Researcher: The target is the BPL/LPL catalytic domain of lipoate-protein ligase A from Blochmanniella floridana, and the binder is a 66-residue minibinder.

Target sequence: DQNQTILFLWRNQNTIVIGRSQNAWKECNTRRMNRDGVKLARRHSGGGAVFHDLGNTCFTFMSTQKNYNKNVSFKIILDGLNSLNISAKISGRNDLIINTNQGDRKISGSAYRQVSDRQLHHGTLLLNVDINKLSYYLNPDSKKLKSKGITSVNSRIINLNTLHANITHDLVCNQLKTAFFNYYQTTV

Starting binder: MRRLRRLLRSLFEFVEREGFFRFSEREKRRATEEVVRAVERGERRVDVPFVAEGGEAEILVVQLRD

The predicted pose of the binder on its target:
Amino acid sequence: DQNQTILFLWRNQNTIVIGRSQNAWKECNTRRMNRDGVKLARRHSGGGAVFHDLGNTCFTFMSTQKNYNKNVSFKIILDGLNSLNISAKISGRNDLIINTNQGDRKISGSAYRQVSDRQLHHGTLLLNVDINKLSYYLNPDSKKLKSKGITSVNSRIINLNTLHANITHDLVCNQLKTAFFNYYQTTV
Amino acid sequence: MRRLRRLLRSLFEFVEREGFFRFSEREKRRATEEVVRAVERGERRVDVPFVAEGGEAEILVVQLRD
Repeated sequence: DQNQTILFLWRNQNTIVIGRSQNAWKECNTRRMNRDGVKLARRHSGGGAVFHDLGNTCFTFMSTQKNYNKNVSFKIILDGLNSLNISAKISGRNDLIINTNQGDRKISGSAYRQVSDRQLHHGTLLLNVDINKLSYYLNPDSKKLKSKGITSVNSRIINLNTLHANITHDLVCNQLKTAFFNYYQTTV
Repeated sequence: MRRLRRLLRSLFEFVEREGFFRFSEREKRRATEEVVRAVERGERRVDVPFVAEGGEAEILVVQLRD
């Protein structure tokens, strides 16, 4: 029983999730959300606000292995993306980026934590998130807006389907599943 | 199998605490038992689709042996 690793793949819609310490009224336009039926949730982890729709694929790795670390999860994710000819790399602590002709763009954010005897790596992949809805419900950081007209919440992000038009949740999940099972086939 | 059930319960609690999704107790039980039965049959690689109101999910489990 101690030797299990779980990958939970999922997506939701019509929800804004804020981090543990964020102020919903500062981060979100709650009037627009209430009017339009957009759900608001606060997660236990820190970090910034995220808009969830069906173009935002979520992953949760949970493992009881003693030597598990976030590089295991990242290897699996990167192998799955490579199978789709998407060459991403780790940037900073927990981001995945892709190099474009206009610079690096973020396609994933995540958080890693240890809880008791379990390791957890939870995050998202941006496949086809509705950028207009994201901008409509999330309040911008006014300092970042002034330089380029770019929304402060979404500076330097990109949906994978703008670079690889056939990307879907099902396609990505199938490749992540394959990479997940392949990883453990060789390390048992 | 008691540890695996506990691990899956922990997974659901974590996902629900992140504020994304709520599962009915019936659905959690069904998915949990499907995973447990597959592992009891000796399956090392388990893949259980889990469809819920408002979203989609899938549980993938690797059972490792020492």

What is the site like?

Modeller: The binder's helix covers a largely hydrophobic sheet face around target Phe8, Trp10 and Met62. Its second strand pairs with the target's backbone from Asn3 to Arg11, beside a target helix bearing Lys177, Phe180 and Phe181. All structures and effects here are model predictions, untested by experiment. Each variant is compared with the incumbent, the best design so far.

Researcher: Does editing the binder's leucine 7 to alanine, aspartate 47 to threonine and arginine 65 to leucine sacrifice binding strength?

Modeller: No, predicted strength is preserved, and the start remains the incumbent. Binder Ala7 keeps target Arg118 but no longer reaches Ile6, Met62 or Thr64. Binder Thr47 gives up a salt bridge to target Lys177, and binder Leu65 only grazes the target. The lost contacts appear dispensable here.

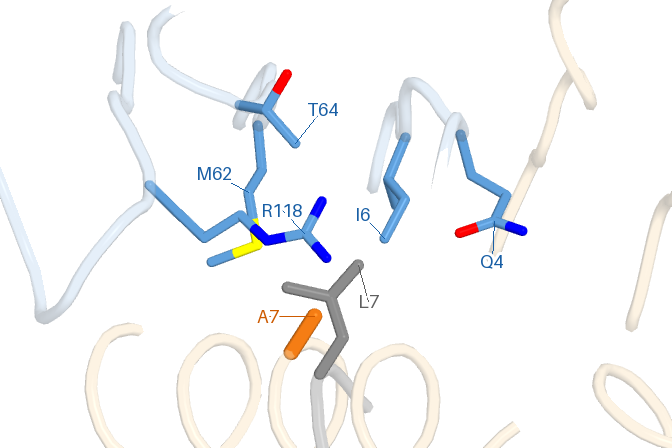
Leucine 7 to alanine near target Ile6, Met62 and Arg118, with the old side chain gray, the new one orange and target residues blue. Here and below, any dashes link polar atoms that lie close in one sampled model; only those that persist from model to model count as bonds in the text.

Researcher: What do leucine 7 to asparagine and serine 10 to glutamate do to affinity?

Modeller: They leave predicted affinity about level. Binder Asn7 hydrogen-bonds to target Arg118, and binder Glu10 replaces serine's hydrogen bond to that arginine with a salt bridge. These polar contacts may offset the reduced packing.

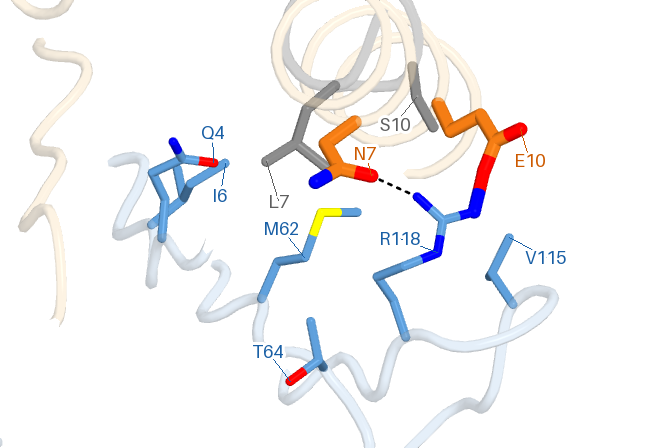
Leucine 7 to asparagine and serine 10 to glutamate, near target Met62 and Arg118.

Researcher: Is binding lost with phenylalanine 21 to isoleucine and arginine 65 to leucine?

Modeller: No, a gain is predicted, and both edits enter the incumbent. Binder Ile21 keeps target Asn12 and adds Trp10, while binder Leu65 rests against target Val188, which arginine hardly reached. Both add hydrophobic contact, so either could contribute.

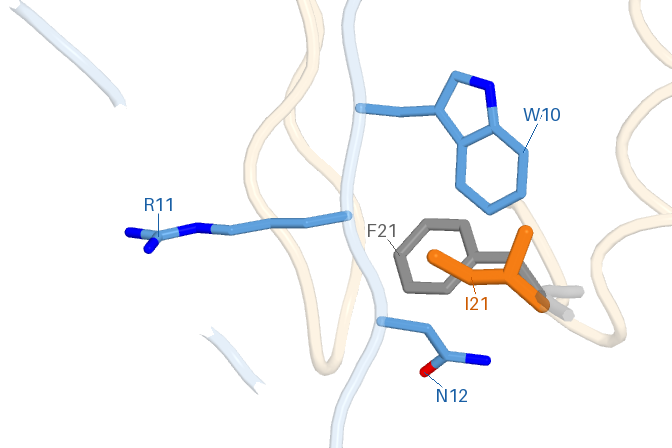
Phenylalanine 21 to isoleucine, beside target Trp10 and Asn12.

Researcher: Are valine 46 to threonine and isoleucine 59 to methionine expected to increase affinity?

Modeller: No; little change is expected. Binder position 46 stays peripheral. Binder Met59 leaves target Phe8 for Cys173 and Lys177 and pairs with the target's Leu9 backbone. That suggests the strand slips by one residue, exchanging contacts without a net benefit.

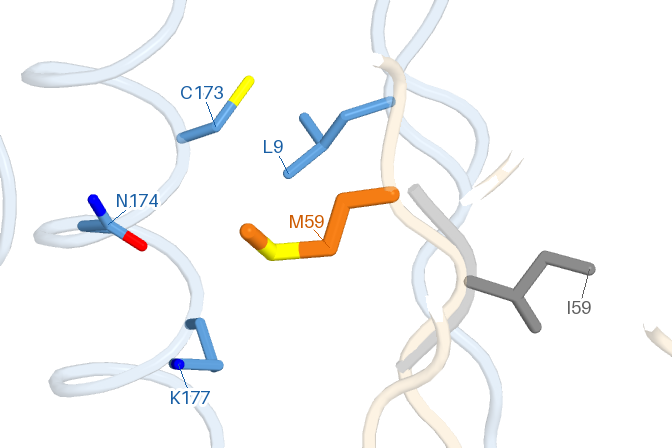
Isoleucine 59 to methionine near target Leu9, Cys173 and Lys177, with the old binder laid onto the new pose.

Researcher: Does leucine 7 to alanine alone sacrifice binding strength?

Modeller: No, modelled strength holds. The short side chain withdraws from target Ile6, Met62 and Thr64, so leucine's packing there seems to contribute little overall.

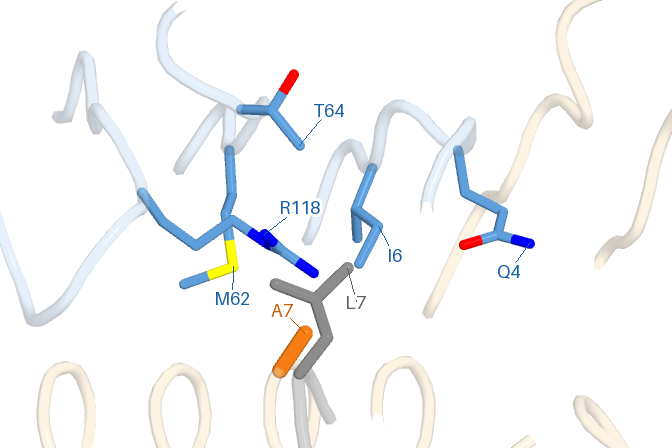
Leucine 7 to alanine, facing target Ile6, Met62 and Thr64.

Researcher: What happens to affinity with leucine 7 to alanine, serine 10 to isoleucine and aspartate 47 to threonine?

Modeller: It is predicted to stay about the same. Binder Ala7 again sheds packing, and binder Thr47 touches target Lys177 without a salt bridge. Binder Ile10 finds a hydrophobic partner in target Val115, but the combination brings no advantage.

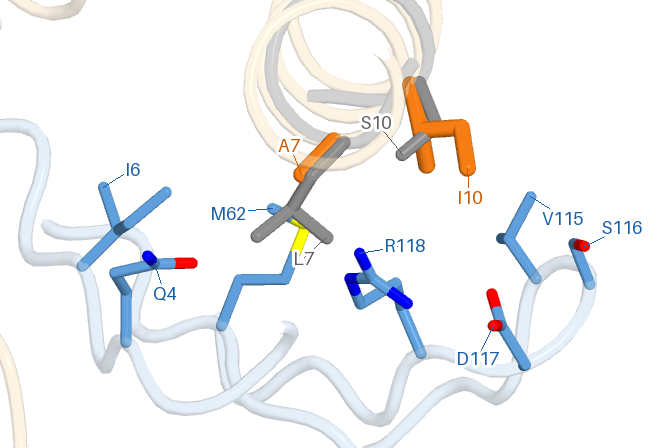
Leucine 7 to alanine and serine 10 to isoleucine, near target Met62, Val115 and Arg118.

Researcher: Is binding lost with valine 15 to leucine and phenylalanine 20 to glutamate?

Modeller: Yes, predicted binding declines. Binder Val15 fits against target Phe8, Trp10 and Thr60, whereas leucine keeps only Phe8. Binder Glu20 trades target Ala41 for Trp10 and a salt bridge with Lys148. Poorer fit or a charge against an aromatic surface could be responsible; the effects are not separated.

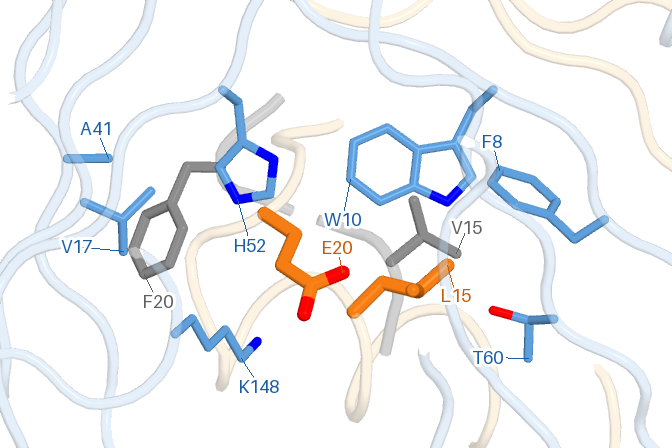
Valine 15 to leucine and phenylalanine 20 to glutamate, among target Phe8, Trp10, Ala41 and Lys148.

Researcher: Are glycine 19 to isoleucine, aspartate 47 to tryptophan and glycine 54 to tyrosine expected to increase affinity?

Modeller: No; a large decrease is expected. Binder Ile19 reaches target Trp10 and His52, but binder positions 19 and 20 lose their backbone hydrogen bonds to target Asn12. Binder Trp47 forfeits the salt bridge, and Tyr54 makes little contact. Glycine permits backbone turns that other residues resist, so replacing either glycine may strain the binder, though no edit can be singled out.

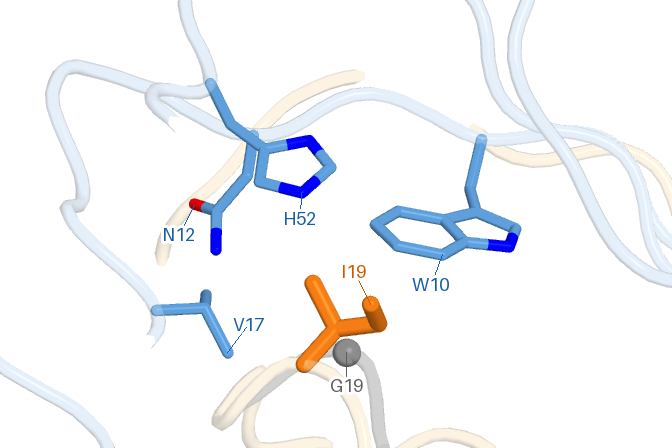
Glycine 19 to isoleucine, near target Trp10, Asn12 and His52.

Researcher: Do glutamate 18 to asparagine and glutamate 58 to tryptophan sacrifice binding strength?

Modeller: No, computed strength is preserved. Binder Asn18 still hydrogen-bonds to the target's His44 backbone, losing Ser45 but touching Arg43. Binder Trp58 exchanges a salt bridge to target Lys177 for contact with His169, Asp170 and Cys173. New packing plausibly balances the lost polar bonds.

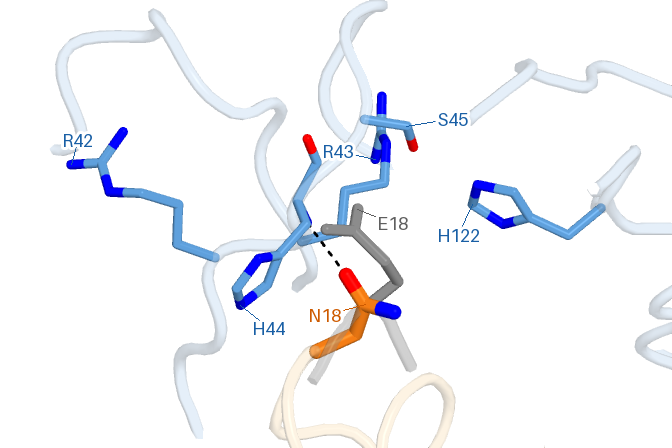
Glutamate 18 to asparagine, beside target Arg43, His44 and Ser45.

Researcher: What do glutamate 18 to tyrosine and glutamate 56 to lysine do to affinity?

Modeller: They leave it essentially alone in the prediction. Binder Tyr18 swaps hydrogen bonds for a pocket including target Trp10, Val17 and His52, and binder Lys56 removes a likely repulsion from target Asp170. However, binder Ile21 loses target Trp10 and Asn12, perhaps cancelling any benefit.

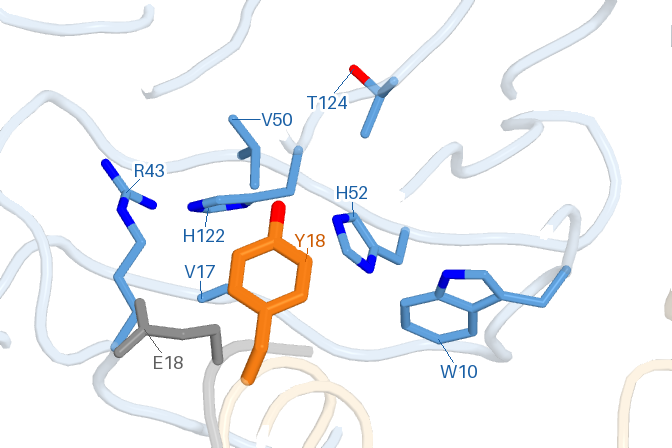
Glutamate 18 to tyrosine, among target Trp10, Val17, His52 and His122.

Researcher: Is binding lost with leucine 4 to asparagine and aspartate 47 to arginine?

Modeller: No, it is predicted to hold. Binder Asn4 hydrogen-bonds to target Gln4, where leucine simply rested. Binder Arg47 puts a positive charge beside target Lys177. Tolerance of that reversal suggests the original salt bridge matters little.

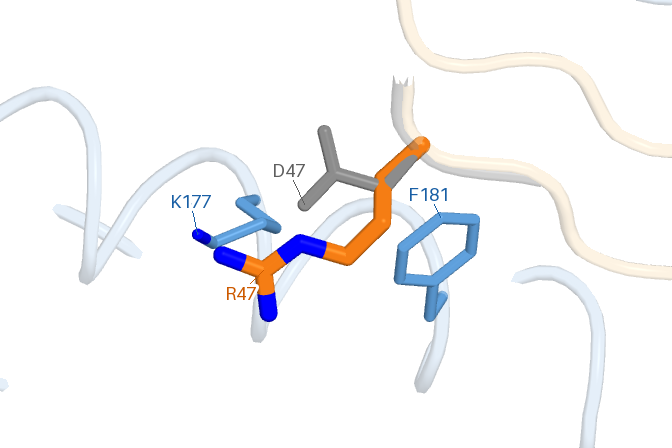
Aspartate 47 to arginine, beside target Lys177 and Phe181.

Researcher: Are glutamate 18 to glutamine and valine 61 to leucine expected to increase affinity?

Modeller: No; it is expected to stay similar, although the binder shifts. Binder Gln18 loses the hydrogen bonds to target His44 and Ser45 and meets His122. Binder Leu61 leaves target Gln4 and Ile6, pairs with Leu7 and lies against Lys177, Phe180 and Phe181. The site seems to accept either strand alignment.

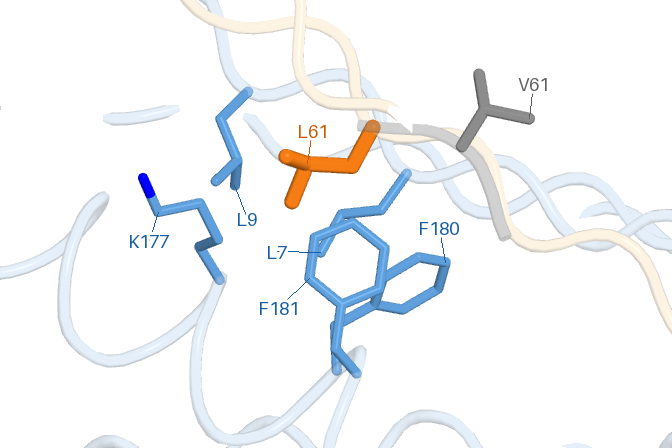
Valine 61 to leucine near target Leu7, Phe180 and Phe181, with the old binder laid onto the new pose.

Researcher: Do leucine 7 to alanine, phenylalanine 50 to methionine and isoleucine 59 to leucine sacrifice binding strength?

Modeller: No, predicted strength improves slightly, and all three join the incumbent. Binder Ala7, now touching target Arg118, is neutral as a lone edit. Binder Met50 and Leu59 contact target Phe8 just as their predecessors do. They may fit its ring more comfortably, but the contacts do not settle the cause.

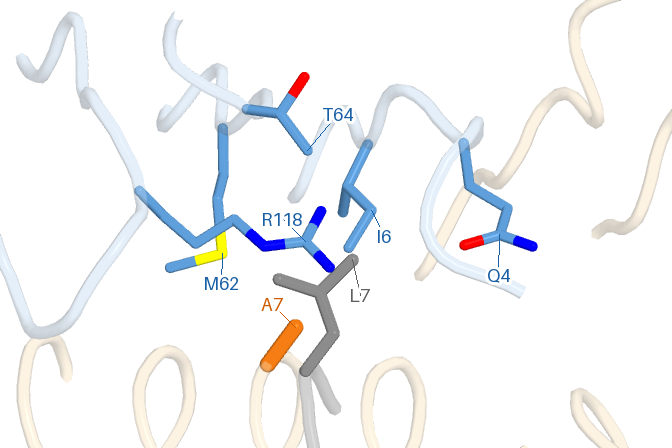
Leucine 7 to alanine, near target Ile6, Met62 and Arg118.

Researcher: What does glutamate 58 to alanine do to affinity?

Modeller: It raises predicted affinity slightly, and the incumbent takes the edit. Binder Glu58 pairs with the target's Leu9 backbone, whereas alanine nestles against target Phe8 and Trp10, leaving that pairing to binder Leu59. A small nonpolar side chain probably suits this shifted alignment, which points position 58 toward aromatic rings.

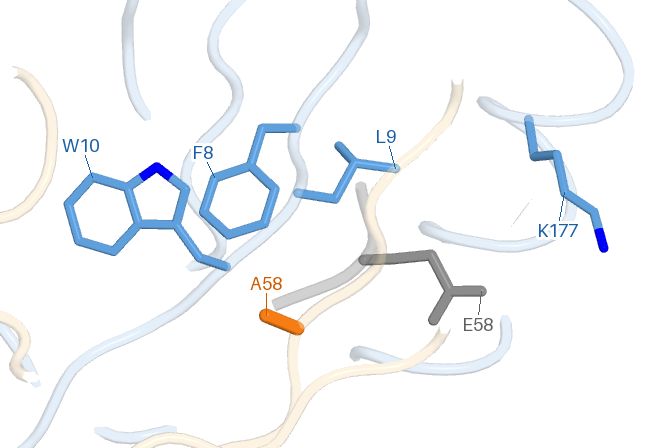
Glutamate 58 to alanine, near target Phe8, Leu9 and Trp10.

Researcher: Is binding lost with phenylalanine 20 to glutamate and leucine 65 to arginine?

Modeller: Yes, modelled binding declines. Binder Arg65 keeps its backbone pairing but loses packing against target Asn3 and Gln4. Binder Glu20 retains target Asn12 and Ala41 and adds Arg42, so its contacts show no obvious penalty. Both variants carrying Glu20 fare worse, which casts suspicion on it without isolating it.

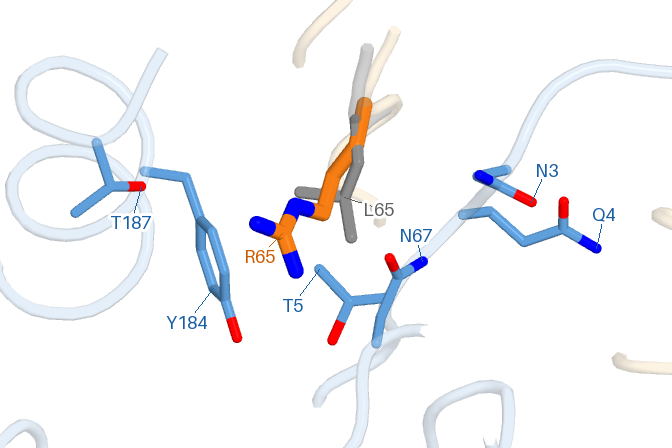
Leucine 65 to arginine, among target Asn3, Gln4, Thr5 and Tyr184.

Researcher: Are alanine 58 to threonine and leucine 65 to alanine expected to increase affinity?

Modeller: No; no real change is expected. Binder Thr58 leaves target Phe8 and Trp10 and pairs with Leu9, while binder Ala65 gives up the patch around target Thr5 and Tyr184 for Val188. The strand appears to slide back, which may compensate for the lost packing.

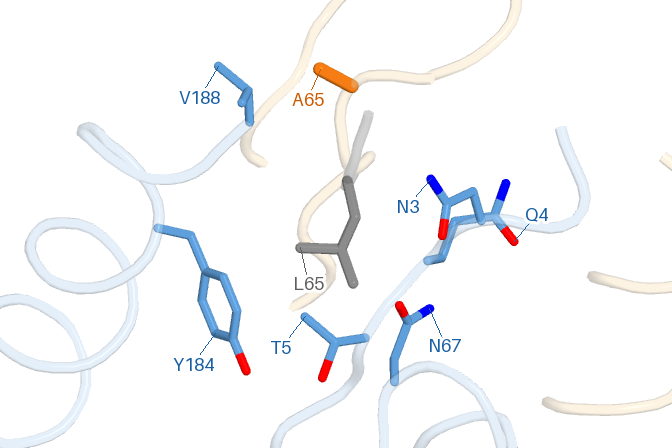
Leucine 65 to alanine, near target Asn3, Tyr184 and Val188.

Researcher: Which design comes out best overall?

Modeller: The incumbent carrying Ala7, Ile21, Met50, Ala58, Leu59 and Leu65, which is predicted to bind far better than the start, with a confidently modelled interface.

Its sequence: MRRLRRALRSLFEFVEREGFIRFSEREKRRATEEVVRAVERGERRVDVPMVAEGGEAALLVVQLLD

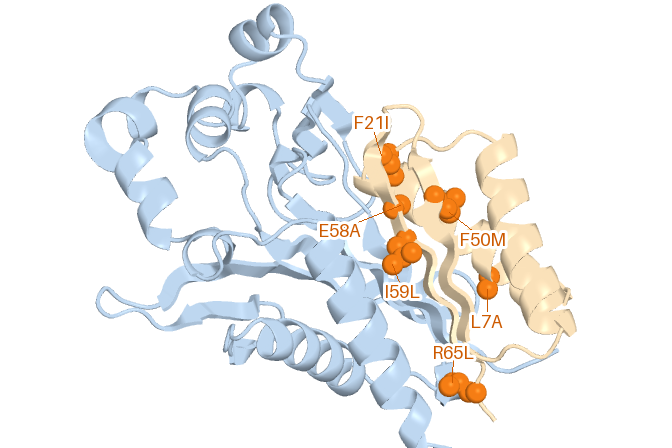
The whole final complex, with the target pale blue, the binder pale orange and side chains that differ from the start as orange spheres.

Researcher: What does this target want from a binder?

Modeller: The predictions favor nonpolar cover over target Phe8 and Trp10, supplied by binder Leu11, Val15, Ile21, Met50 and a small Ala58, with binder Phe14 on the neighbouring sheet surface. They also favor a strand paired along the target's edge. In the best design, binder Leu59, Val61, Gln63 and Leu65 provide that backbone pairing, and their mostly hydrophobic side chains meet the target helix from Cys173 to Tyr184.

Binder positions 7, 10, 18 and 47 tolerate varied chemistry, and extra bulk or charge pairing there shows no clear reward. The predictions favor keeping binder Val15, Gly19, Phe20 and Gly54, along with the backbone hydrogen bonds to target Asn12. They argue against bulky replacements for those glycines and against glutamate at position 20, though those warnings rest on combined edits.